# Side-chain edits in a minibinder against a PadR family regulator

The target was a bacterial PadR family transcriptional regulator: MPFRTCPRHRKEHPCTCAMGNLYRFVEPVMLFLLQRKGHSYGYELANDVHEFALTDAKLETSALYKTLRQLEQNDCVVSKWDVKGNGPARRLYALTPRGRQHLNEWVTVLDHISASMARLVAAARTSVYAADSKNESLRPRQRHAGHARTGKVS

The starting design was a 67-residue minibinder: SFLEPLERLLEALIRSVRRRIRRLRREARRAGGEEAWPLRSRASMYEDWLSQLEDVLREVRAAIAAQ

Co-folded model of the target and the binder:
């Protein structure tokens, strides 16, 4: 089997955990969520990104906060401590104009990647289908009776 | 086997992605300054994708060798 058994999802069906964490591709989901919500706390982002996961691989919270730090270092997000009365302070994140542009670049790249993957899937399905047809050997290509086809000159 | 057509398709895709990265990096060098930033960002995104594709190709080749 080309895919190893997944320790989290048992052997009932294939999963994409073996593809590993596509942590770089978590970034566009986070940018999208911030654009949609206007702003968000880190813990809300951590919960919400799972609904848009690109693989079945578990996203570690540390990878999310590392991504947020990198985005802030690159001026794609800003953050501040949100202190409300006597509750615990929480870090609130929002997109910058550069962050919105960065998301647009991601959308362009993801659109291209998804089209490329769709072509790969289609080609692979054609190869599987053709192999199945060949293995059946039920096509009546040589069901012609006699070998005497020399009589028909065209 | 179906793995060998998949290998060829992955190889072609990888070549195409590499060409796109080179084009983006060239354009970024020509643009310079703030105009280069979006081009470098796209190139980096494709480089991450390329790394994933190369890992998949490695697994496909291992599966072919195990037949």
């Amino acid at each position: 089997m080309p895919f190893r058994t997944c320790p989290r999802h048992r052997k009932e069906h294939p999963c994409t955990c073996a593809m590993g964490n596509l942590y770089r591709f978590v970034e566009p989901v986070m940018l999208f969520l911030l654009q949609r919500k206007g702003h968000s706390y880190g813990y809300e982002l951590a919960n919400d990104v799972h609904e848009f996961a690109l693989t079945d691989a578990k996203l570690e919270t540390s990878a999310l906060y590392k991504t947020l730090r990198q985005l802030e270092q690159n001026d794609c997000v800003v953050s501040k401590w949100d202190v409300k009365g006597n509750g615990p302070a929480r870090r609130l994140y929002a997109l910058t104009p550069r962050g919105r542009q960065h998301l647009n670049e991601w959308v362009t790249v993801l659109d291209h990647i998804s089209a490329s993957m769709a072509r790969l899937v289609a080609a692979a399905r054609t190869s599987v289908y053709a192999a199945d047809s060949k293995n059946e050997s039920l096509r009546p290509r040589q069901r012609h009776a006699g070998h005497a086809r020399t009589g028909k000159v065209s | 086997s179906f793995l060998e057509p998949l290998e060829r398709l992955l190889e072609a895709l990888i070549r195409s992605v590499r060409r796109r990265i080179r084009r983006l990096r060239r354009e970024a060098r020509r643009a310079g300054g703030e105009e280069a930033w979006p081009l470098r960002s796209r190139a980096s995104m494709y480089e991450d994708w390329l790394s994933q594709l190369e890992d998949v190709l490695r697994e496909v080749r291992a599966a072919i060798a195990a037949q």

The site was mostly helical. It ran from the target's Arg98, His102 and Glu105, past Val109 and His112, to the nonpolar Ile113, Met117 and Leu120, with Arg24 and Phe25 alongside. The binder's second helix made most of the starting contacts, and its first helix made the rest.

All structures and binding effects here were computed, and none was tested by experiment. Each mutant was built from the best design so far, the incumbent, and compared with it.

## The middle of the second helix

Binder methionine 45 to phenylalanine changed a residue resting against the target's Glu105, Trp106 and Val109. The mutant ranked lower. No reliable pose emerged, possibly because a rigid ring could not follow the surface as flexible methionine did.

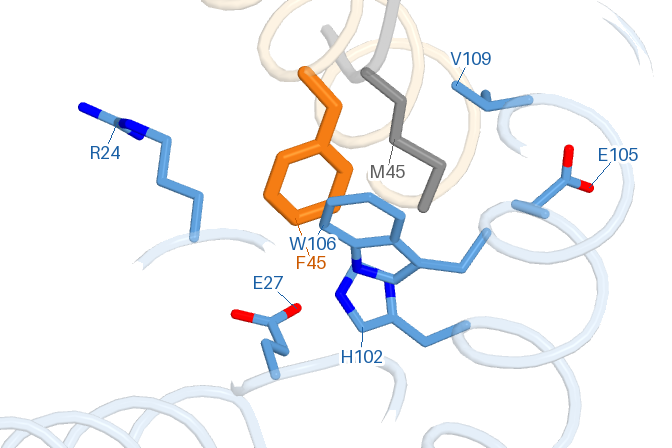
Methionine 45 to phenylalanine, with the old side chain gray, the new one orange, and target residues including Glu105, Trp106 and Val109 blue. Throughout, dashed lines are the polar contacts of just the one model drawn; the description keeps to bonds found in a majority of the models.

Arginine 42 to asparagine replaced a binder residue that formed a salt bridge with target Glu105 and touched Val109. Predicted binding was weaker. The binder's placement was uncertain, but short, neutral asparagine presumably lacked the reach and charge for that pairing.

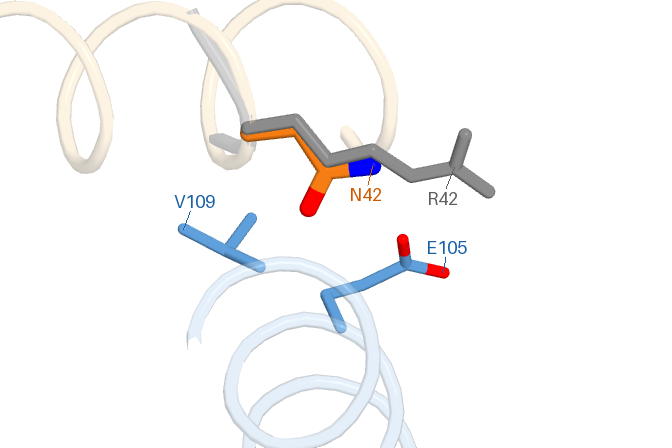
Arginine 42 to asparagine, overlaid on the earlier pose beside target Glu105 and Val109.

## The first helix and the Arg24 flank

Phenylalanine 2 to glutamate altered the start of the binder's first helix, where the ring grazed target Val128. The modelled interface improved, and this mutant became the incumbent. Glu2 lay against target Ser127. Binder Trp49 exchanged target Phe25 for Ser116, and binder Arg20 lost its hydrogen bond to target His112. A polar side chain may have suited this edge better than a scarcely engaged ring.

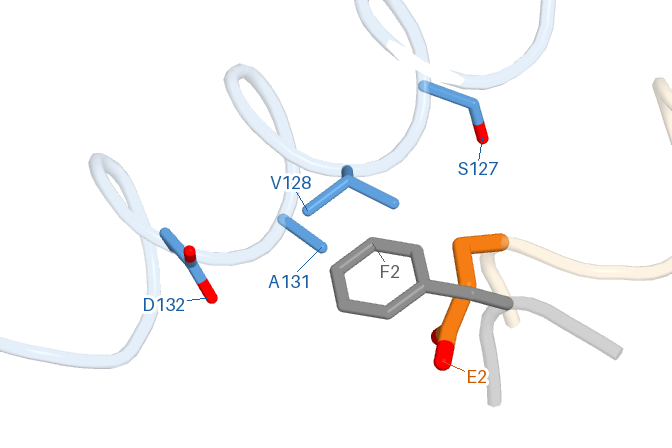
Phenylalanine 2 to glutamate near target Ser127 and Val128.

The next mutant combined leucine 13 to arginine, aspartate 48 to alanine and glutamate 59 to arginine. Binder Leu13 had touched target Ser116, Asp48 had formed a salt bridge with target Arg24, and Glu59 had no steady partner. It ranked worse. In a shifted pose, Arg13 approached target Arg119, while Ala48 and Arg59 only brushed target Phe25 and Ala18, respectively. Charge repulsion and the lost bridge were both plausible costs.

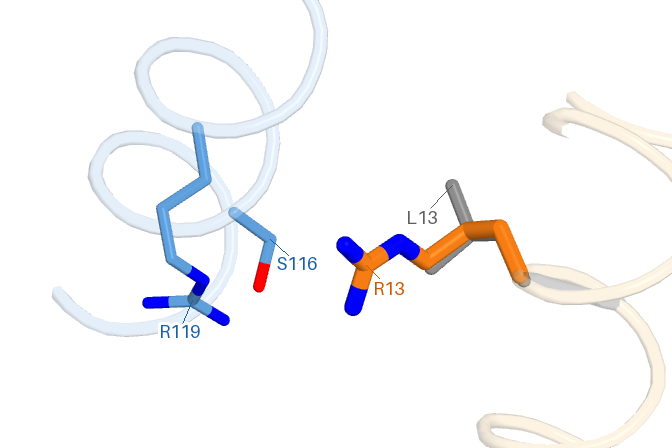
Leucine 13 to arginine near target Ser116 and Arg119, with the old binder overlaid on the new pose.

Aspartate 48 to valine changed only the binder's partner for target Arg24. The edit was predicted to impair binding. Valine contacted target Arg24 and Phe25, while binder Pro38 lost contact with target Glu105. In this setting, nonpolar packing apparently did not repay the missing salt bridge.

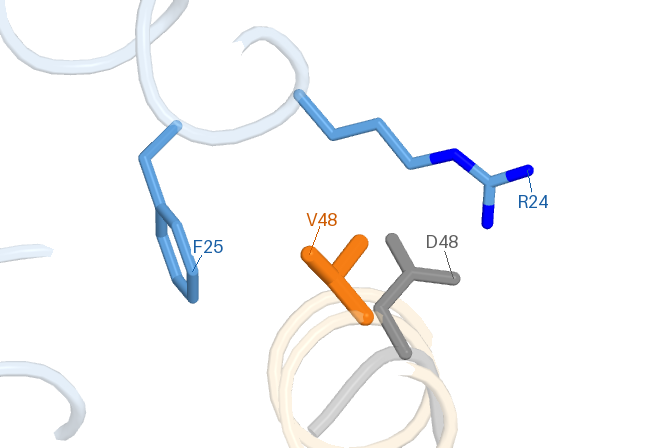
Aspartate 48 to valine beside target Arg24 and Phe25.

## The face opposite target Val109 and Ile113

Arginine 42 to valine revisited the binder residue spanning target Glu105 and Val109. This mutant ranked far lower and could not be placed with confidence. As with asparagine, the result suggested a need for a long, positively charged side chain.

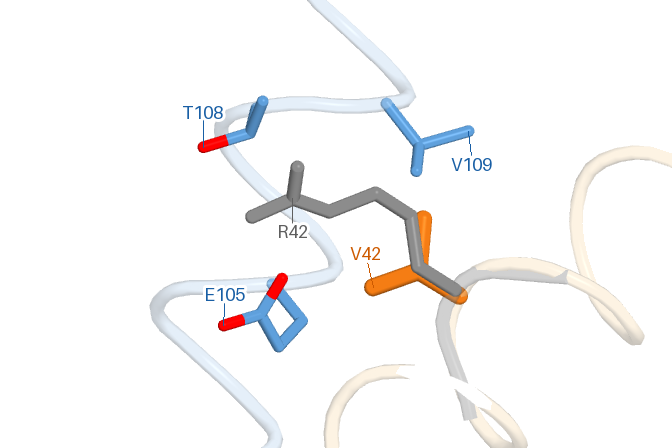
Arginine 42 to valine, overlaid on the earlier pose near target Glu105, Thr108 and Val109.

Glutamate 2 to glycine, tyrosine 46 to valine and aspartate 48 to tyrosine came together. On the target, Glu2 had met Ser127, Tyr46 had met Val109 and His112, and Asp48 had paired with Arg24. Predicted binding was much weaker. With simultaneous edits and no dependable pose, the cost could not be assigned to any one position.

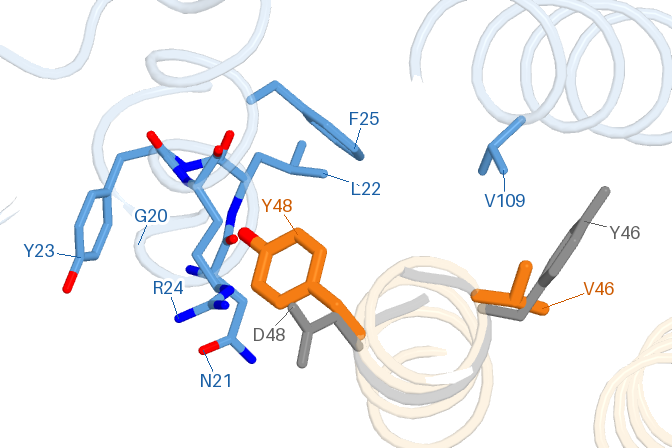
Aspartate 48 to tyrosine and tyrosine 46 to valine, overlaid on the earlier pose near target Arg24, Phe25 and Val109.

Tryptophan 49 to tyrosine exchanged the binder ring covering target Ile113, Ser116 and Met117. The modelled interface deteriorated. Tyrosine kept Ile113 and Met117 but not Ser116, and binder Glu59 and Val60 reached target Phe3. The tyrosine hydroxyl may have been a poor match for the nonpolar patch.

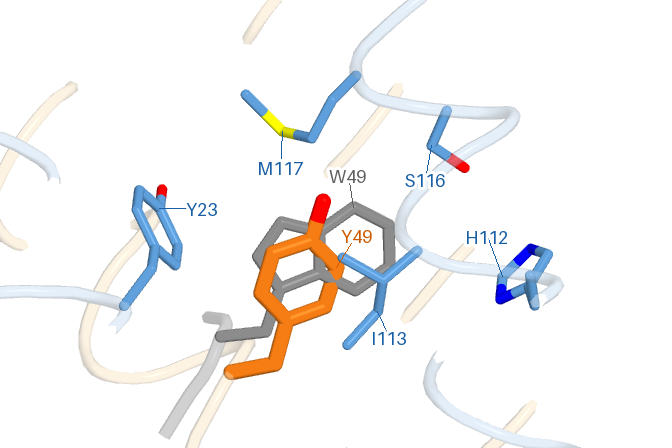
Tryptophan 49 to tyrosine against target Ile113, Ser116 and Met117.

Methionine 45 to tryptophan enlarged a binder side chain that sat among target His102, Glu105, Trp106 and Val109. The mutant ranked far worse. It had no trustworthy pose, though the results for both aromatic replacements pointed to limited room for a ring.

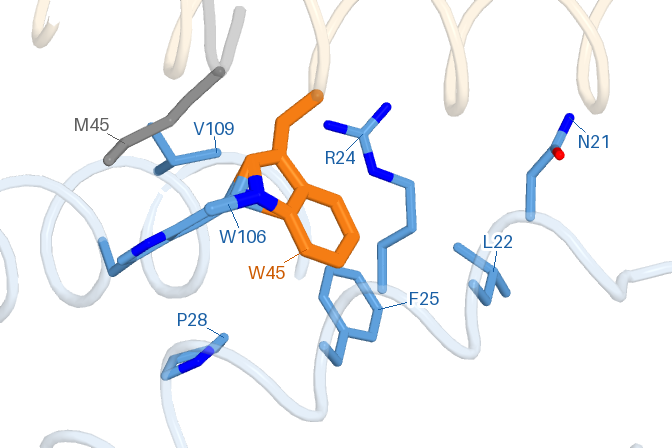
Methionine 45 to tryptophan near target Phe25, Trp106 and Val109.

Binder tyrosine 46 to leucine replaced a ring that leaned on target Val109 and His112 and hydrogen-bonded to the histidine. The edit was predicted to impair binding severely. No convincing pose was found. Leucine was hydrophobic too, so the flat ring or its hydroxyl probably mattered.

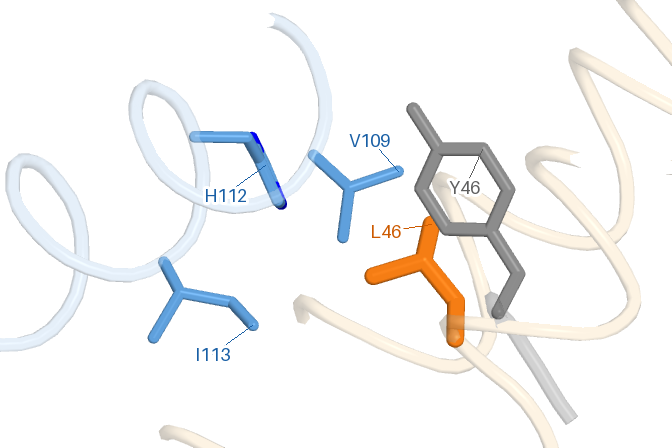
Tyrosine 46 to leucine near target Val109, His112 and Ile113.

Another mutant carried tyrosine 46 to arginine, glutamine 52 to valine and glutamate 59 to arginine. Binder Tyr46 had engaged target Val109 and His112, Gln52 had touched target Leu22, and Glu59 had lacked a stable contact. It ranked much lower, and its pose was unresolved. Losing Tyr46 could have sufficed, although the other edits may have contributed.

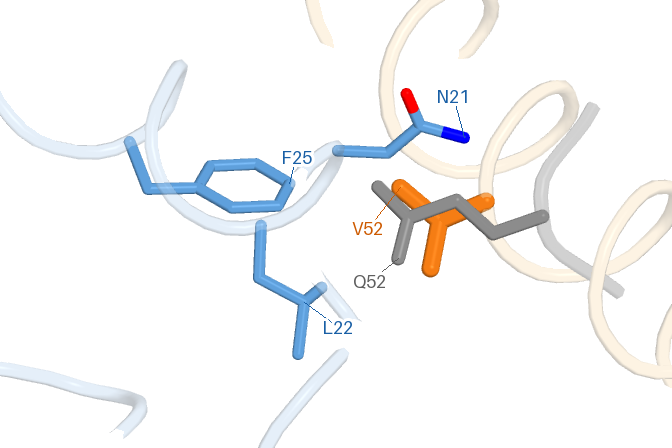
Glutamine 52 to valine near target Asn21, Leu22 and Phe25.

## Acidic residues at the rim

Glutamate 2 to aspartate shortened the binder side chain beside target Ser127. Predicted binding was essentially unchanged, and the incumbent kept Glu2. Aspartate only skimmed target Ser127 and Val128, suggesting that polarity or charge counted for more here than close packing.

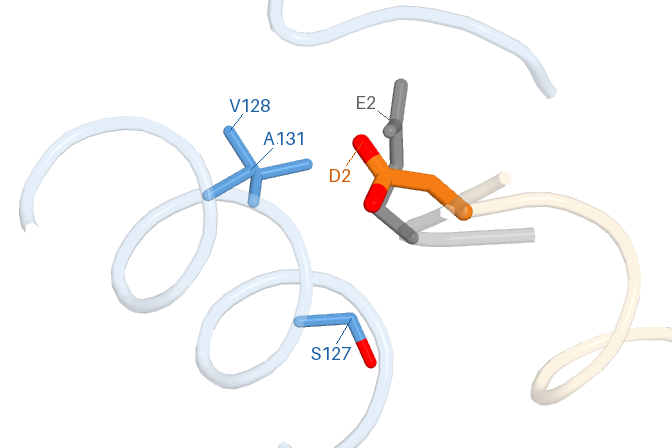
Glutamate 2 to aspartate near target Ser127 and Val128.

Aspartate 48 to asparagine put an amide in place of the binder carboxylate paired with target Arg24. The mutant ranked worse. The pose moved, leaving Asn48 in faint contact with Arg24. Because the side chains were similar in size, lost charge was the likely cause.

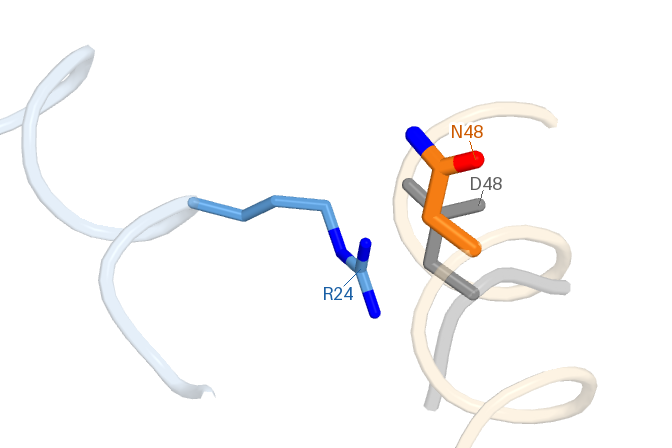
Aspartate 48 to asparagine beside target Arg24.

## The ends of the second helix

Proline 38 to arginine changed a residue early in the binder's second helix, next to target Gln101 and Glu105. Predicted binding was stronger, and the edit joined the incumbent. Arg38 lay along Glu105 and formed a salt bridge with it, probably reinforcing the attraction already supplied by binder Arg42.

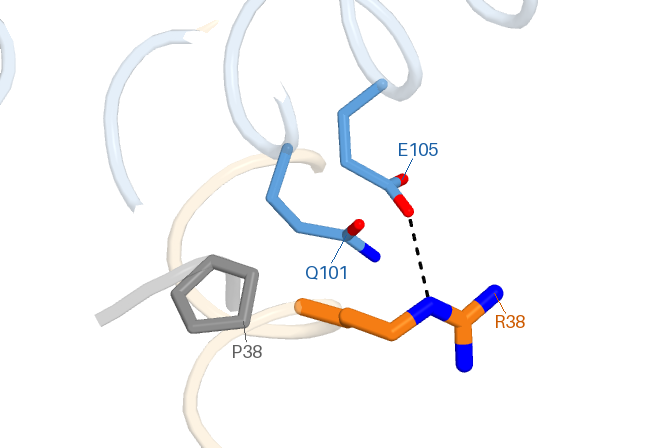
Proline 38 to arginine beside target Gln101 and Glu105.

Tryptophan 37 to leucine altered the neighbouring binder residue, which rested on target Arg98 and His102. The modelled interface deteriorated sharply. No pose was reliable, but leucine presumably could not replace the broad aromatic face that arginine and histidine often favor.

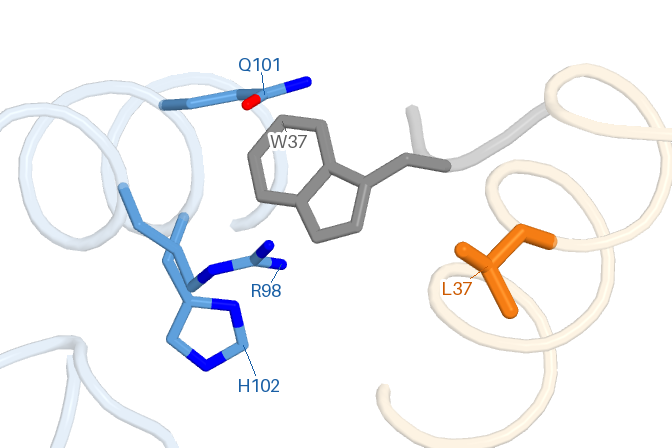
Tryptophan 37 to leucine near target Arg98, Gln101 and His102.

Glutamate 59 to tyrosine, toward the helix's other end, changed a binder residue with no consistent target contact. This mutant ranked far lower. Tyr59 met target Phe3, the pose shifted, and binder Trp49 lost target Ser116. The new contact may have drawn the binder out of position, though the contacts did not fully explain so large a drop.

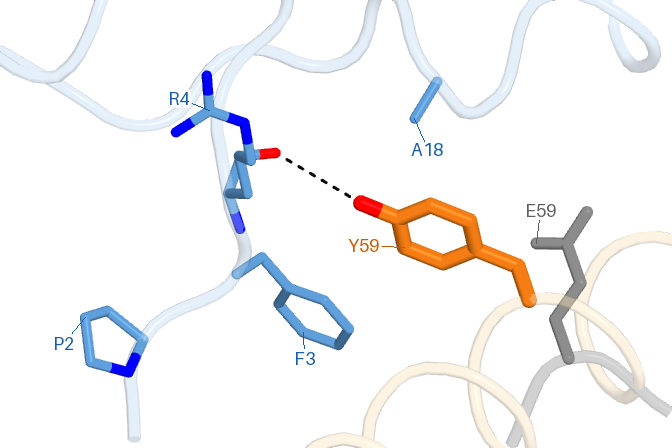
Glutamate 59 to tyrosine near target Pro2, Phe3 and Arg4.

## The surface around target His112 and Met117

Glutamine 52 to phenylalanine replaced a binder amide that, in this incumbent, hydrogen-bonded to the backbone of target Tyr23. The edit was predicted to improve binding and was carried forward. Phe52 nestled against target Met19, Leu22 and Met117. On the first helix, binder Glu2 gained a backbone hydrogen bond to target Ser127, Leu9 reached target Arg119, and Leu10 reached target Leu120. Burying nonpolar surface likely outweighed the amide's lost bond.

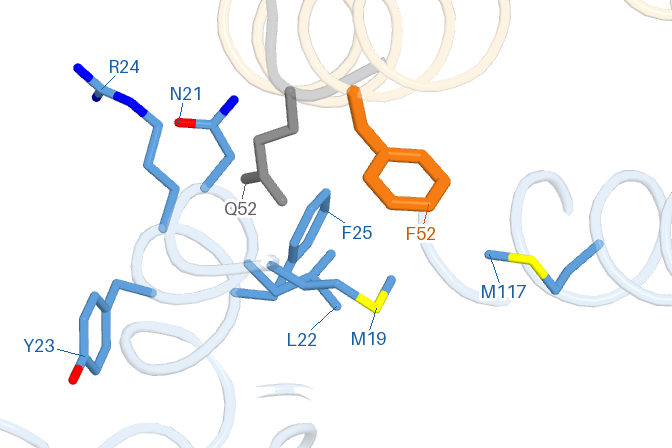
Glutamine 52 to phenylalanine among target Met19, Leu22, Tyr23 and Met117.

Tyrosine 46 to threonine placed a smaller hydroxyl-bearing binder residue opposite target Val109 and His112. Predicted binding was far weaker. Thr46 scarcely reached Val109 and made no bond to His112. The pose shifted and the recent first-helix contacts disappeared, although binder Leu9 gained target Ala123. A hydroxyl without the ring's reach seemed insufficient.

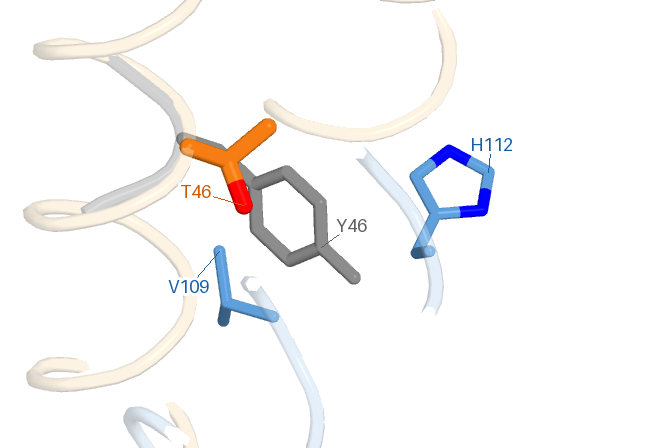
Tyrosine 46 to threonine near target Val109 and His112.

Aspartate 48 to valine, tryptophan 49 to phenylalanine and alanine 63 to arginine were made together. Binder Asp48 had paired with target Arg24, Trp49 had covered target Ile113, Ser116 and Met117, and Ala63 had no regular partner. The mutant ranked higher and became the incumbent. Val48 contacted target Arg24, Phe25 and Trp106, Phe49 retained target Ile113 and Met117, and Arg63 found no steady contact. Binder Pro5, Leu9 and Phe52 gained target Ser127, Ala123 and Asn21, respectively, while some other first-helix contacts lapsed.

Val48 alone had ranked lower in an earlier incumbent, so context probably mattered. In this model binder Asp55 formed a salt bridge with target Arg24, and binder Ser51 hydrogen-bonded to it, perhaps making Asp48 dispensable. No single edit could be credited.

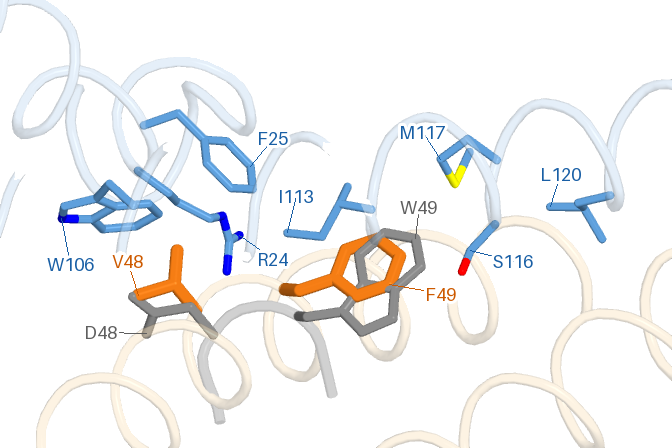
Tryptophan 49 to phenylalanine and aspartate 48 to valine near target Arg24, Phe25, Trp106, Ile113 and Met117.

## The whole interface

The best design overall carried Glu2, Arg38, Val48, Phe49, Phe52 and Arg63. It ranked far better than the start, and its interface was predicted with confidence.

Its sequence was: SELEPLERLLEALIRSVRRRIRRLRREARRAGGEEAWRLRSRASMYEVFLSFLEDVLREVRARIAAQ

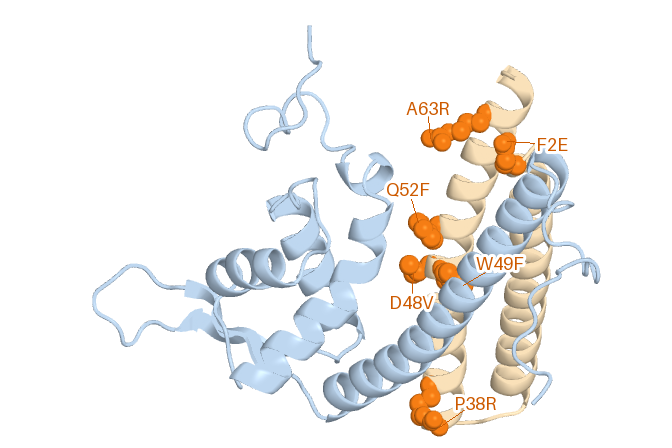
The final complex, with the target pale blue, the binder pale orange and side chains that differ from the start as orange spheres.

The predictions favored a binder whose second helix matched each stretch of the target. At the polar end, that meant the broad ring of binder Trp37 against target Arg98 and His102, and long, positive side chains at 38 and 42 for target Glu105. In the middle, they favored flexible methionine at 45 and tyrosine at 46, which could both cover target Val109 and bond to His112. Farther along, they favored nonpolar aromatics at 49 and 52 around target Met117, with an acidic partner for target Arg24, supplied from binder position 48 or 55. At the tip of the first helix, an acidic residue at 2 was preferred to phenylalanine.

The models argued against rings at binder position 45, smaller side chains at 37, 42 or 46, and tyrosine at 49 or 59. They also disfavored leaving target Arg24 without a countercharge and, less certainly, placing a positive charge beside target Arg119.